Nanobody variants against a Ferrimonas DUF3630 family protein

The target is a DUF3630 family protein from Ferrimonas.

Target sequence: MEPTVNALLLKLGRPQYSADRGQLLWPCPLTQEQAAEVAPQLMARLECQLGALEQGADRLFWPARFEDTVLGLQFEALCDSLWLEASDGALDGAETLAFLAAQVGAEHV

Starting nanobody, numbered sequentially along the chain: QLQLVESGGGLVQAGGSMRLSCAASRNIATLALGWHRQAPGKQRELVAKIFRGIPSYADSVKGRFTISRDNTKNTVYLQMNSLKVEDTAVYYCAAFDPETGESYWGQGTQVTVSS

Here is the predicted structure of the unmutated complex.
Amino acid sequence: MEPTVNALLLKLGRPQYSADRGQLLWPCPLTQEQAAEVAPQLMARLECQLGALEQGADRLFWPARFEDTVLGLQFEALCDSLWLEASDGALDGAETLAFLAAQVGAEHV
Amino acid sequence: QLQLVESGGGLVQAGGSMRLSCAASRNIATLALGWHRQAPGKQRELVAKIFRGIPSYADSVKGRFTISRDNTKNTVYLQMNSLKVEDTAVYYCAAFDPETGESYWGQGTQVTVSS
Repeated sequence: MEPTVNALLLKLGRPQYSADRGQLLWPCPLTQEQAAEVAPQLMARLECQLGALEQGADRLFWPARFEDTVLGLQFEALCDSLWLEASDGALDGAETLAFLAAQVGAEHV
Repeated sequence: QLQLVESGGGLVQAGGSMRLSCAASRNIATLALGWHRQAPGKQRELVAKIFRGIPSYADSVKGRFTISRDNTKNTVYLQMNSLKVEDTAVYYCAAFDPETGESYWGQGTQVTVSS
């Protein structure tokens, strides 16, 4: 049902941005299956293109892109976290993450 | 580098109890910790986790399994009670370091529950 994804989005915590770690992170107290449902909707709100899900034993990964900047979206089940980071060597990665952090009103940490 | 070494597995009768231990090679206080299991022919599944003192469990083990840790011994435990044949699997200790983004896995310990 469409309200189920929106309800899951409301369970995400306030996003946190760390310039030092190069991460834009949402506290995400969801199951792995629920995180897989919510991630595309969250990325659509940031106007990020999301690639195919790669599922591991304890982690989800999606290749992602904001305009020409290559990013990665990760979910980790042990610590209830969903976060965006720049791919190694991505041009303008730090600036893109800072821009996205401002767009979502992230707390600087 | 973090090394994780599981112990405590073996053969146990259905209805019995067993405690698994996972010794870490360094301080675990800031890590997210968990136990996964993999039954023959099945995908590895998360069974229990603990982060910042808050445990969580798969539905299939709630009320029977308890995760805990002792930071002074750098050890995480899985107490398994009321064991069922379905609990037969290799059990893996896992850790995630939110500071570094690194994941770590043990080599696994076999638990076999006989009827």

Nothing here is measured in the lab: all structures and outcomes are computed predictions.

Per the model, S103->F in the binder's CDR3 probably impairs recognition of the target. The serine hydrogen bonds to target R59, which a phenylalanine side chain cannot do, and the ring may also be too bulky here. The variant cannot be placed reliably on the target, so both explanations are inferences. The starting nanobody remains the working design.

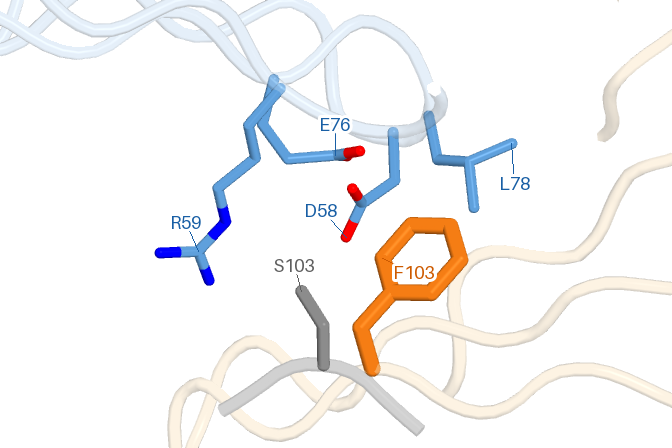
S103->F near target D58, R59, E76 and L78, with the old side chain in gray, the new one in orange and target residues in blue. Throughout, dashed lines are the polar contacts of just the one model drawn; the discussion ignores those that don't recur across predictions.

The G101->Q variant, also in CDR3, is predicted to be a far stronger binder than the working design. Glycine offers only a backbone hydrogen bond to target R59. Glutamine keeps that bond, rests against target W83 and hydrogen bonds to target E85. Its length and neutral amide seem to suit a patch where an aromatic ring lies beside an acid. This variant becomes the working design.

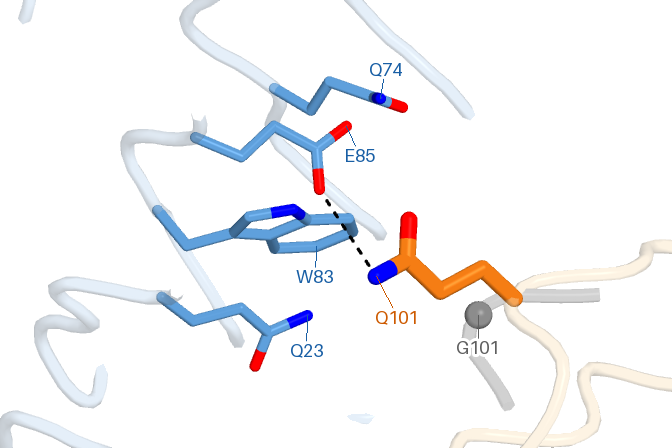
G101->Q with target Q23, Q74, W83 and E85.

With T30->N/F51->Y/Q101->D, predicted target engagement is reduced. Binder position 30 has no lasting contact before or after, and either ring at 51 lies against target C79. D101 exchanges the glutamine's contacts for a hydrogen bond to target Q23 and brings a negative charge near target E85, while binder F96 loses contact with target R59. Repulsion is a plausible cause, though the mutations are not separated. None is kept.

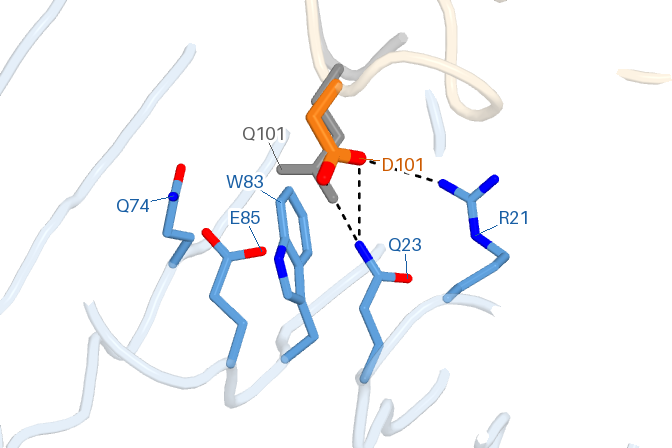
Q101->D with target R21, Q23, Q74, W83 and E85.

According to the model, F51->Y alone probably leaves recognition about the same. This CDR2 residue sits against target C79 either way, and the added hydroxyl finds no evident partner. That points to the other mutations as the source of the previous loss. The working design keeps F51.

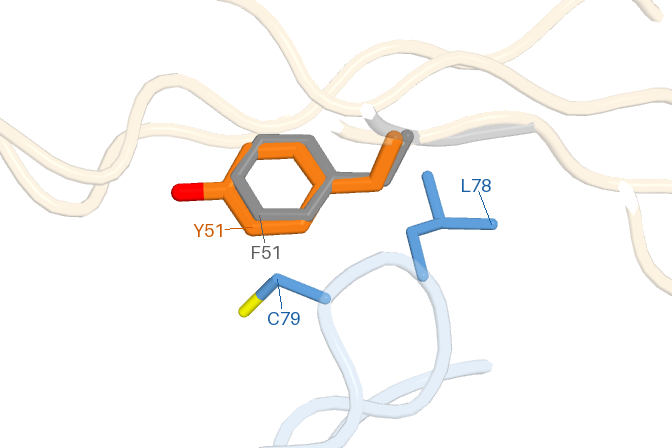
F51->Y beside target L78 and C79.

Built from the working design, F51->Y/P98->M/S103->A is predicted to be the stronger binder. Y51 still meets target C79. In CDR3, the backbone hydrogen bond from P98 to target R21 gives way to contact between M98 and target W83, a natural pairing of a flexible nonpolar chain with an indole. A103 loses the hydrogen bond to target R59 and only grazes it. Since F51->Y alone is neutral, the gain probably involves 98, 103 or both. All three mutations are carried forward.

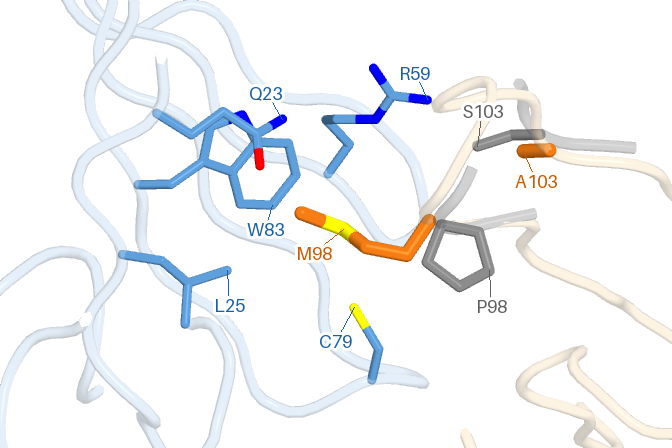
P98->M and S103->A with target Q23, L25, R59, C79 and W83.

The computed effect of Y51->F/M98->P/Q101->T is a large drop in target engagement. F51 stays against target C79, but P98 has no stable contact and T101 keeps only the backbone bond to target R59. Both positions thus let go of target W83, and the bonds Q101 now makes to target Q74 and E85 disappear, perhaps because threonine is too short. Binder framework residues H36 and L46 also lose target D58 and L78, respectively. The working design is unchanged.

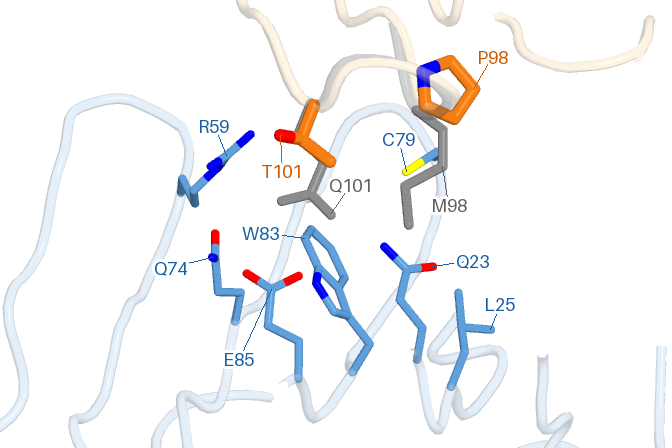
Q101->T and M98->P with target R59, Q74, C79, W83 and E85.

In the model, A32->G/Y51->F/Q101->D probably impairs recognition severely. G32 in CDR1 retains little of alanine's contact with target L78 and C79, while F51 still meets C79. D101 forms a salt bridge with target R59, but gives up the glutamine's contacts and again sits near the like charge of target E85. New contacts from binder M98 to target C79 and S81 apparently do not compensate. Aspartate is again a suspect, without being isolated, and the variant is dropped.

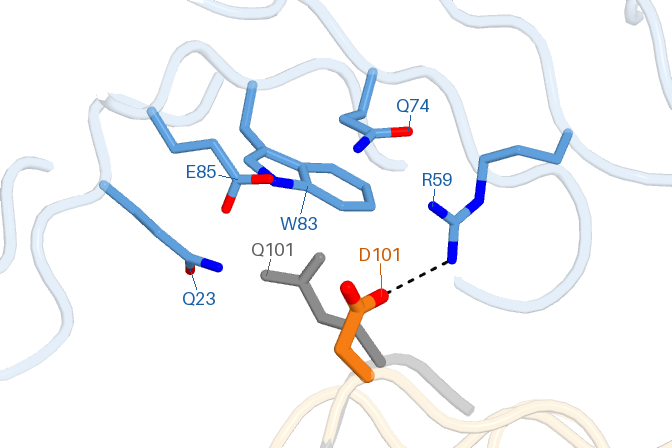
Q101->D with target Q23, R59, Q74, W83 and E85.

The K49->T/Q101->S/A103->Y variant is expected to bind far more weakly than the working design. K49 in CDR2 normally hydrogen bonds to the backbone of target A77, lies along target L78 and forms a salt bridge with target D80. Threonine lacks its reach and charge, serine shortens position 101, and tyrosine puts a ring at 103 again. Any of these could matter, but no dependable arrangement of the complex emerges to distinguish them. Nothing is carried forward.

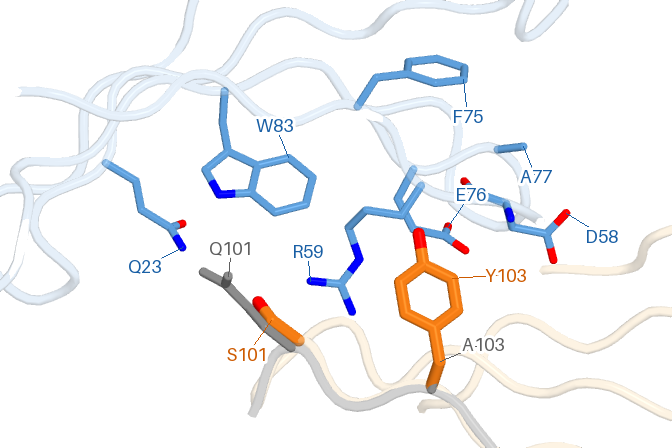
Q101->S and A103->Y laid onto the working design's pose, with target Q23, D58, R59, E76 and W83.

For G34->Y in CDR1, modelled engagement is sharply reduced. The glycine only just reaches target L78, and with tyrosine the binder's placement becomes uncertain. A light contact need not mean spare room: the ring may crowd the target loop or neighboring binder side chains. G34 stays.

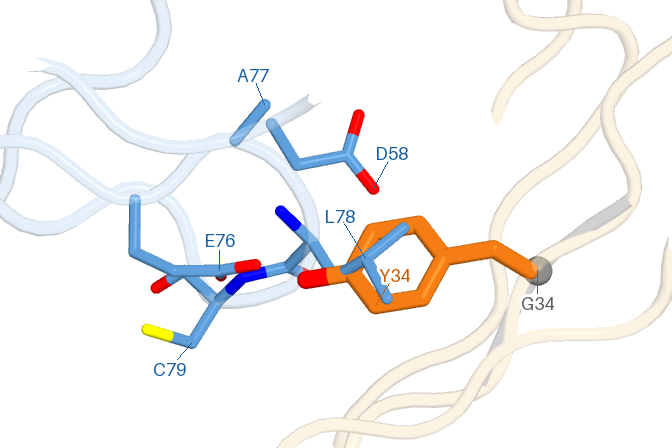
G34->Y overlaid on the working design's pose, with target D58, E76, A77, L78 and C79.

Per the model, E99->W in CDR3 probably weakens recognition. The glutamate only skims target R21, whereas tryptophan settles against it, so the added contact does not explain the result. One possibility is that a negative charge near this arginine is worth more than a large ring. The working design retains E99.

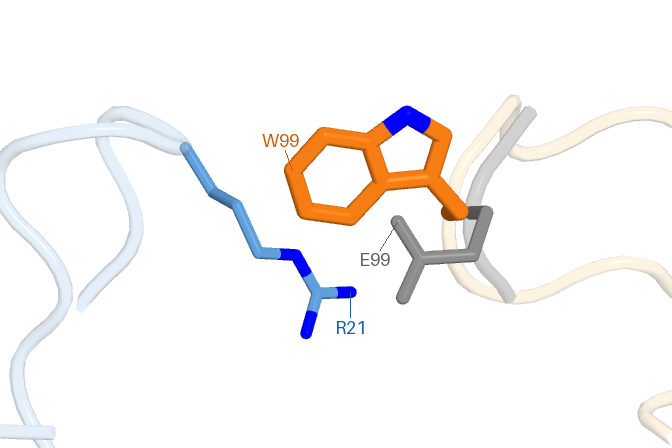
E99->W beside target R21.

The F96->Y/M98->Y/Q101->Y variant is by far the weaker binder in the prediction. F96 in CDR3 normally nestles among target R59, E76, L78, C79 and W83, where even an extra hydroxyl might be hard to fit. M98 and Q101 both lean on target W83, and rings there could crowd each other and disrupt the glutamine's hydrogen bonds. The variant has no trustworthy pose, and the loss cannot be assigned to one mutation. It is set aside.

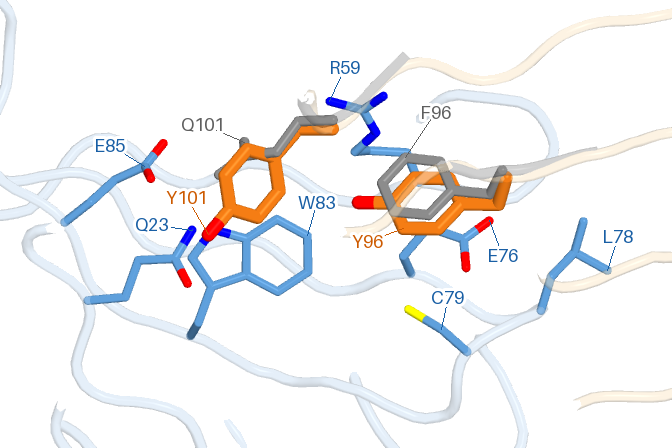
Q101->Y and F96->Y laid onto the working design's pose, with target R59, E76, L78, C79, W83 and E85.

With A94->I, at the base of CDR3, computed engagement falls below that of the working design. Alanine lightly brushes target D58 and L78, and isoleucine makes fuller contact with L78. The contacts do not account for the loss, although a branched side chain might strain the surrounding fit. A94 is kept.

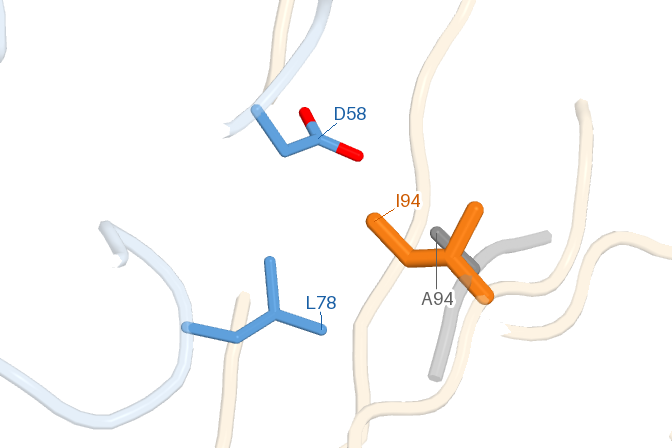
A94->I with target D58 and L78.

The model indicates that A32->G alone probably enhances recognition. Removing the methyl group leaves only faint contact with target L78 and C79, and binder Q101 loses its hydrogen bond to target Q74, so the contacts offer no clear reason for the gain. Glycine may let CDR1 settle more comfortably. The result also suggests that this mutation is not behind the loss with A32->G/Y51->F/Q101->D. The variant becomes the working design.

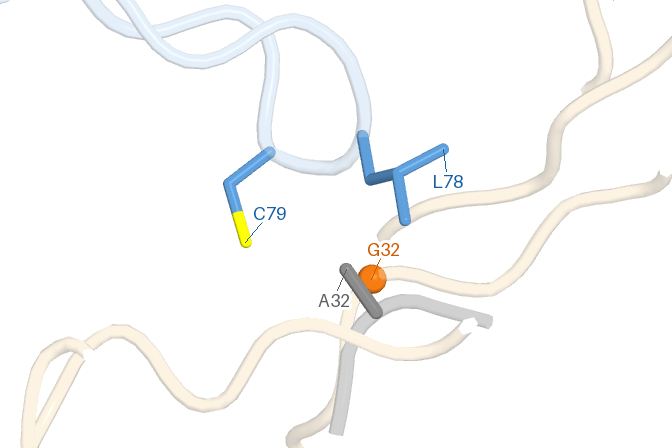
A32->G beside target L78 and C79.

Built on this design, L33->I/K49->N/F96->R is predicted to bind much more weakly. L33 in CDR1 has only marginal contact with target L78, but the other two residues are central. Asparagine cannot reproduce the salt bridge from K49 to target D80, and arginine would put a positive charge where F96 meets target R59 and the nonpolar L78 and C79. These remain inferences, since the variant finds no convincing position on the target. It is not kept.

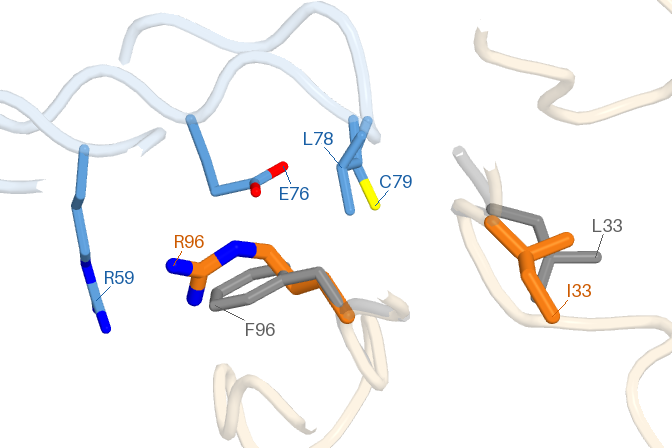
F96->R and L33->I overlaid on the working design's pose, with target R59, E76, L78 and C79.

The predicted effect of G32->V/K49->H/E99->Q is greatly reduced engagement. In the working design, K49 and E99 form salt bridges with target D80 and R21, respectively. Mostly neutral histidine and neutral glutamine would probably forfeit both, while valine adds bulk near target L78 and C79. The modelled complex is too uncertain to show which matters most. The working design stands.

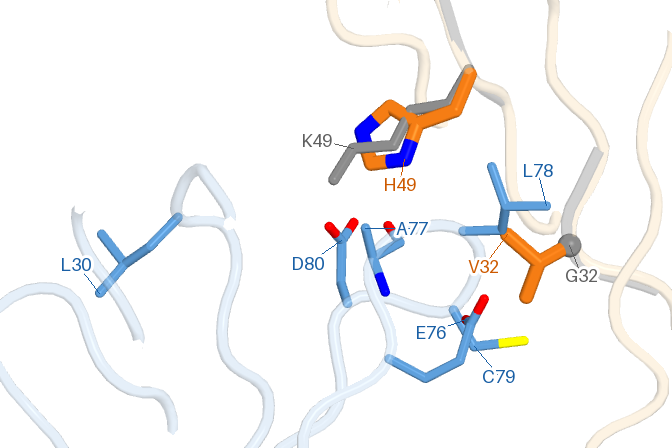
K49->H and G32->V laid onto the working design's pose, with target E76, A77, L78, C79 and D80.

Per the model, the reversion M98->P probably impairs recognition. Proline contacts target C79 in place of W83. Binder Q101 trades its hydrogen bond to target E85 for one to target Q23, and binder H36 loses its bond to target D58 as binder W105 comes against that residue. This single mutation supports a contribution from methionine, possibly through both its own contact and the shape of CDR3. M98 is retained.

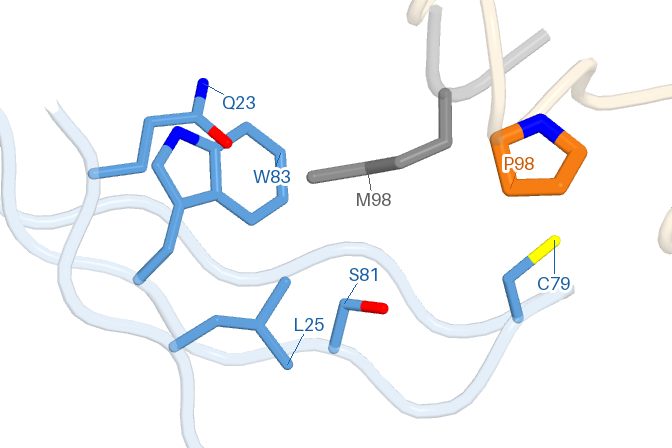
M98->P with target Q23, L25, C79, S81 and W83.

The best design overall carries A32->G/F51->Y/P98->M/G101->Q/S103->A. It is predicted to bind far better than the starting nanobody, and its interface is modelled with confidence.

Final sequence: QLQLVESGGGLVQAGGSMRLSCAASRNIATLGLGWHRQAPGKQRELVAKIYRGIPSYADSVKGRFTISRDNTKNTVYLQMNSLKVEDTAVYYCAAFDMETQEAYWGQGTQVTVSS

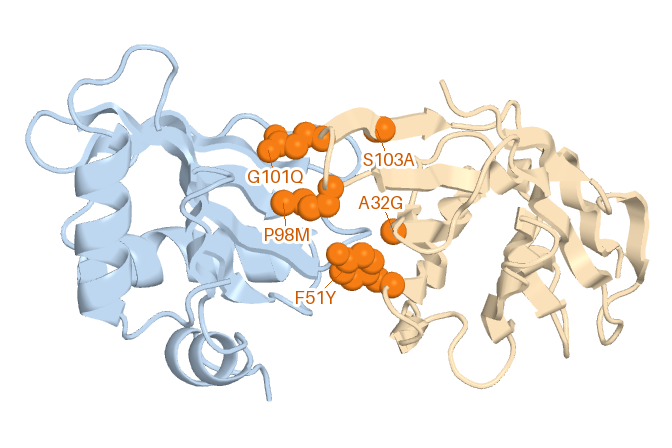
The final complex, with the target in pale blue, the binder in pale orange and side chains that differ from the start as orange spheres.

The predictions favor a binder that holds the target's A77 to D80 stretch while CDR3 covers the surface around target W83. On the binder, this means a long, positive K49 reaching target A77, L78 and D80, and a nonpolar ring at F96 against target R59, E76, L78 and C79. Both are replaced only alongside other mutations, so their importance rests partly on their contacts. Either phenylalanine or tyrosine serves at 51 against target C79, and framework H36 and L46 add support at target D58 and L78.

The clearest predicted gain comes from a long, neutral hydrogen bonding side chain at binder position 101, where glutamine engages target R59, W83 and E85. Nearby, the predictions favor flexible, nonpolar M98 against target W83 and acidic E99 opposite target R21. They prefer small residues at binder positions 32, 34, 94 and 103. They argue against an acid at 101 near target E85, against removing the charge at 49 or 99, and against adding bulk simply because a contact looks light.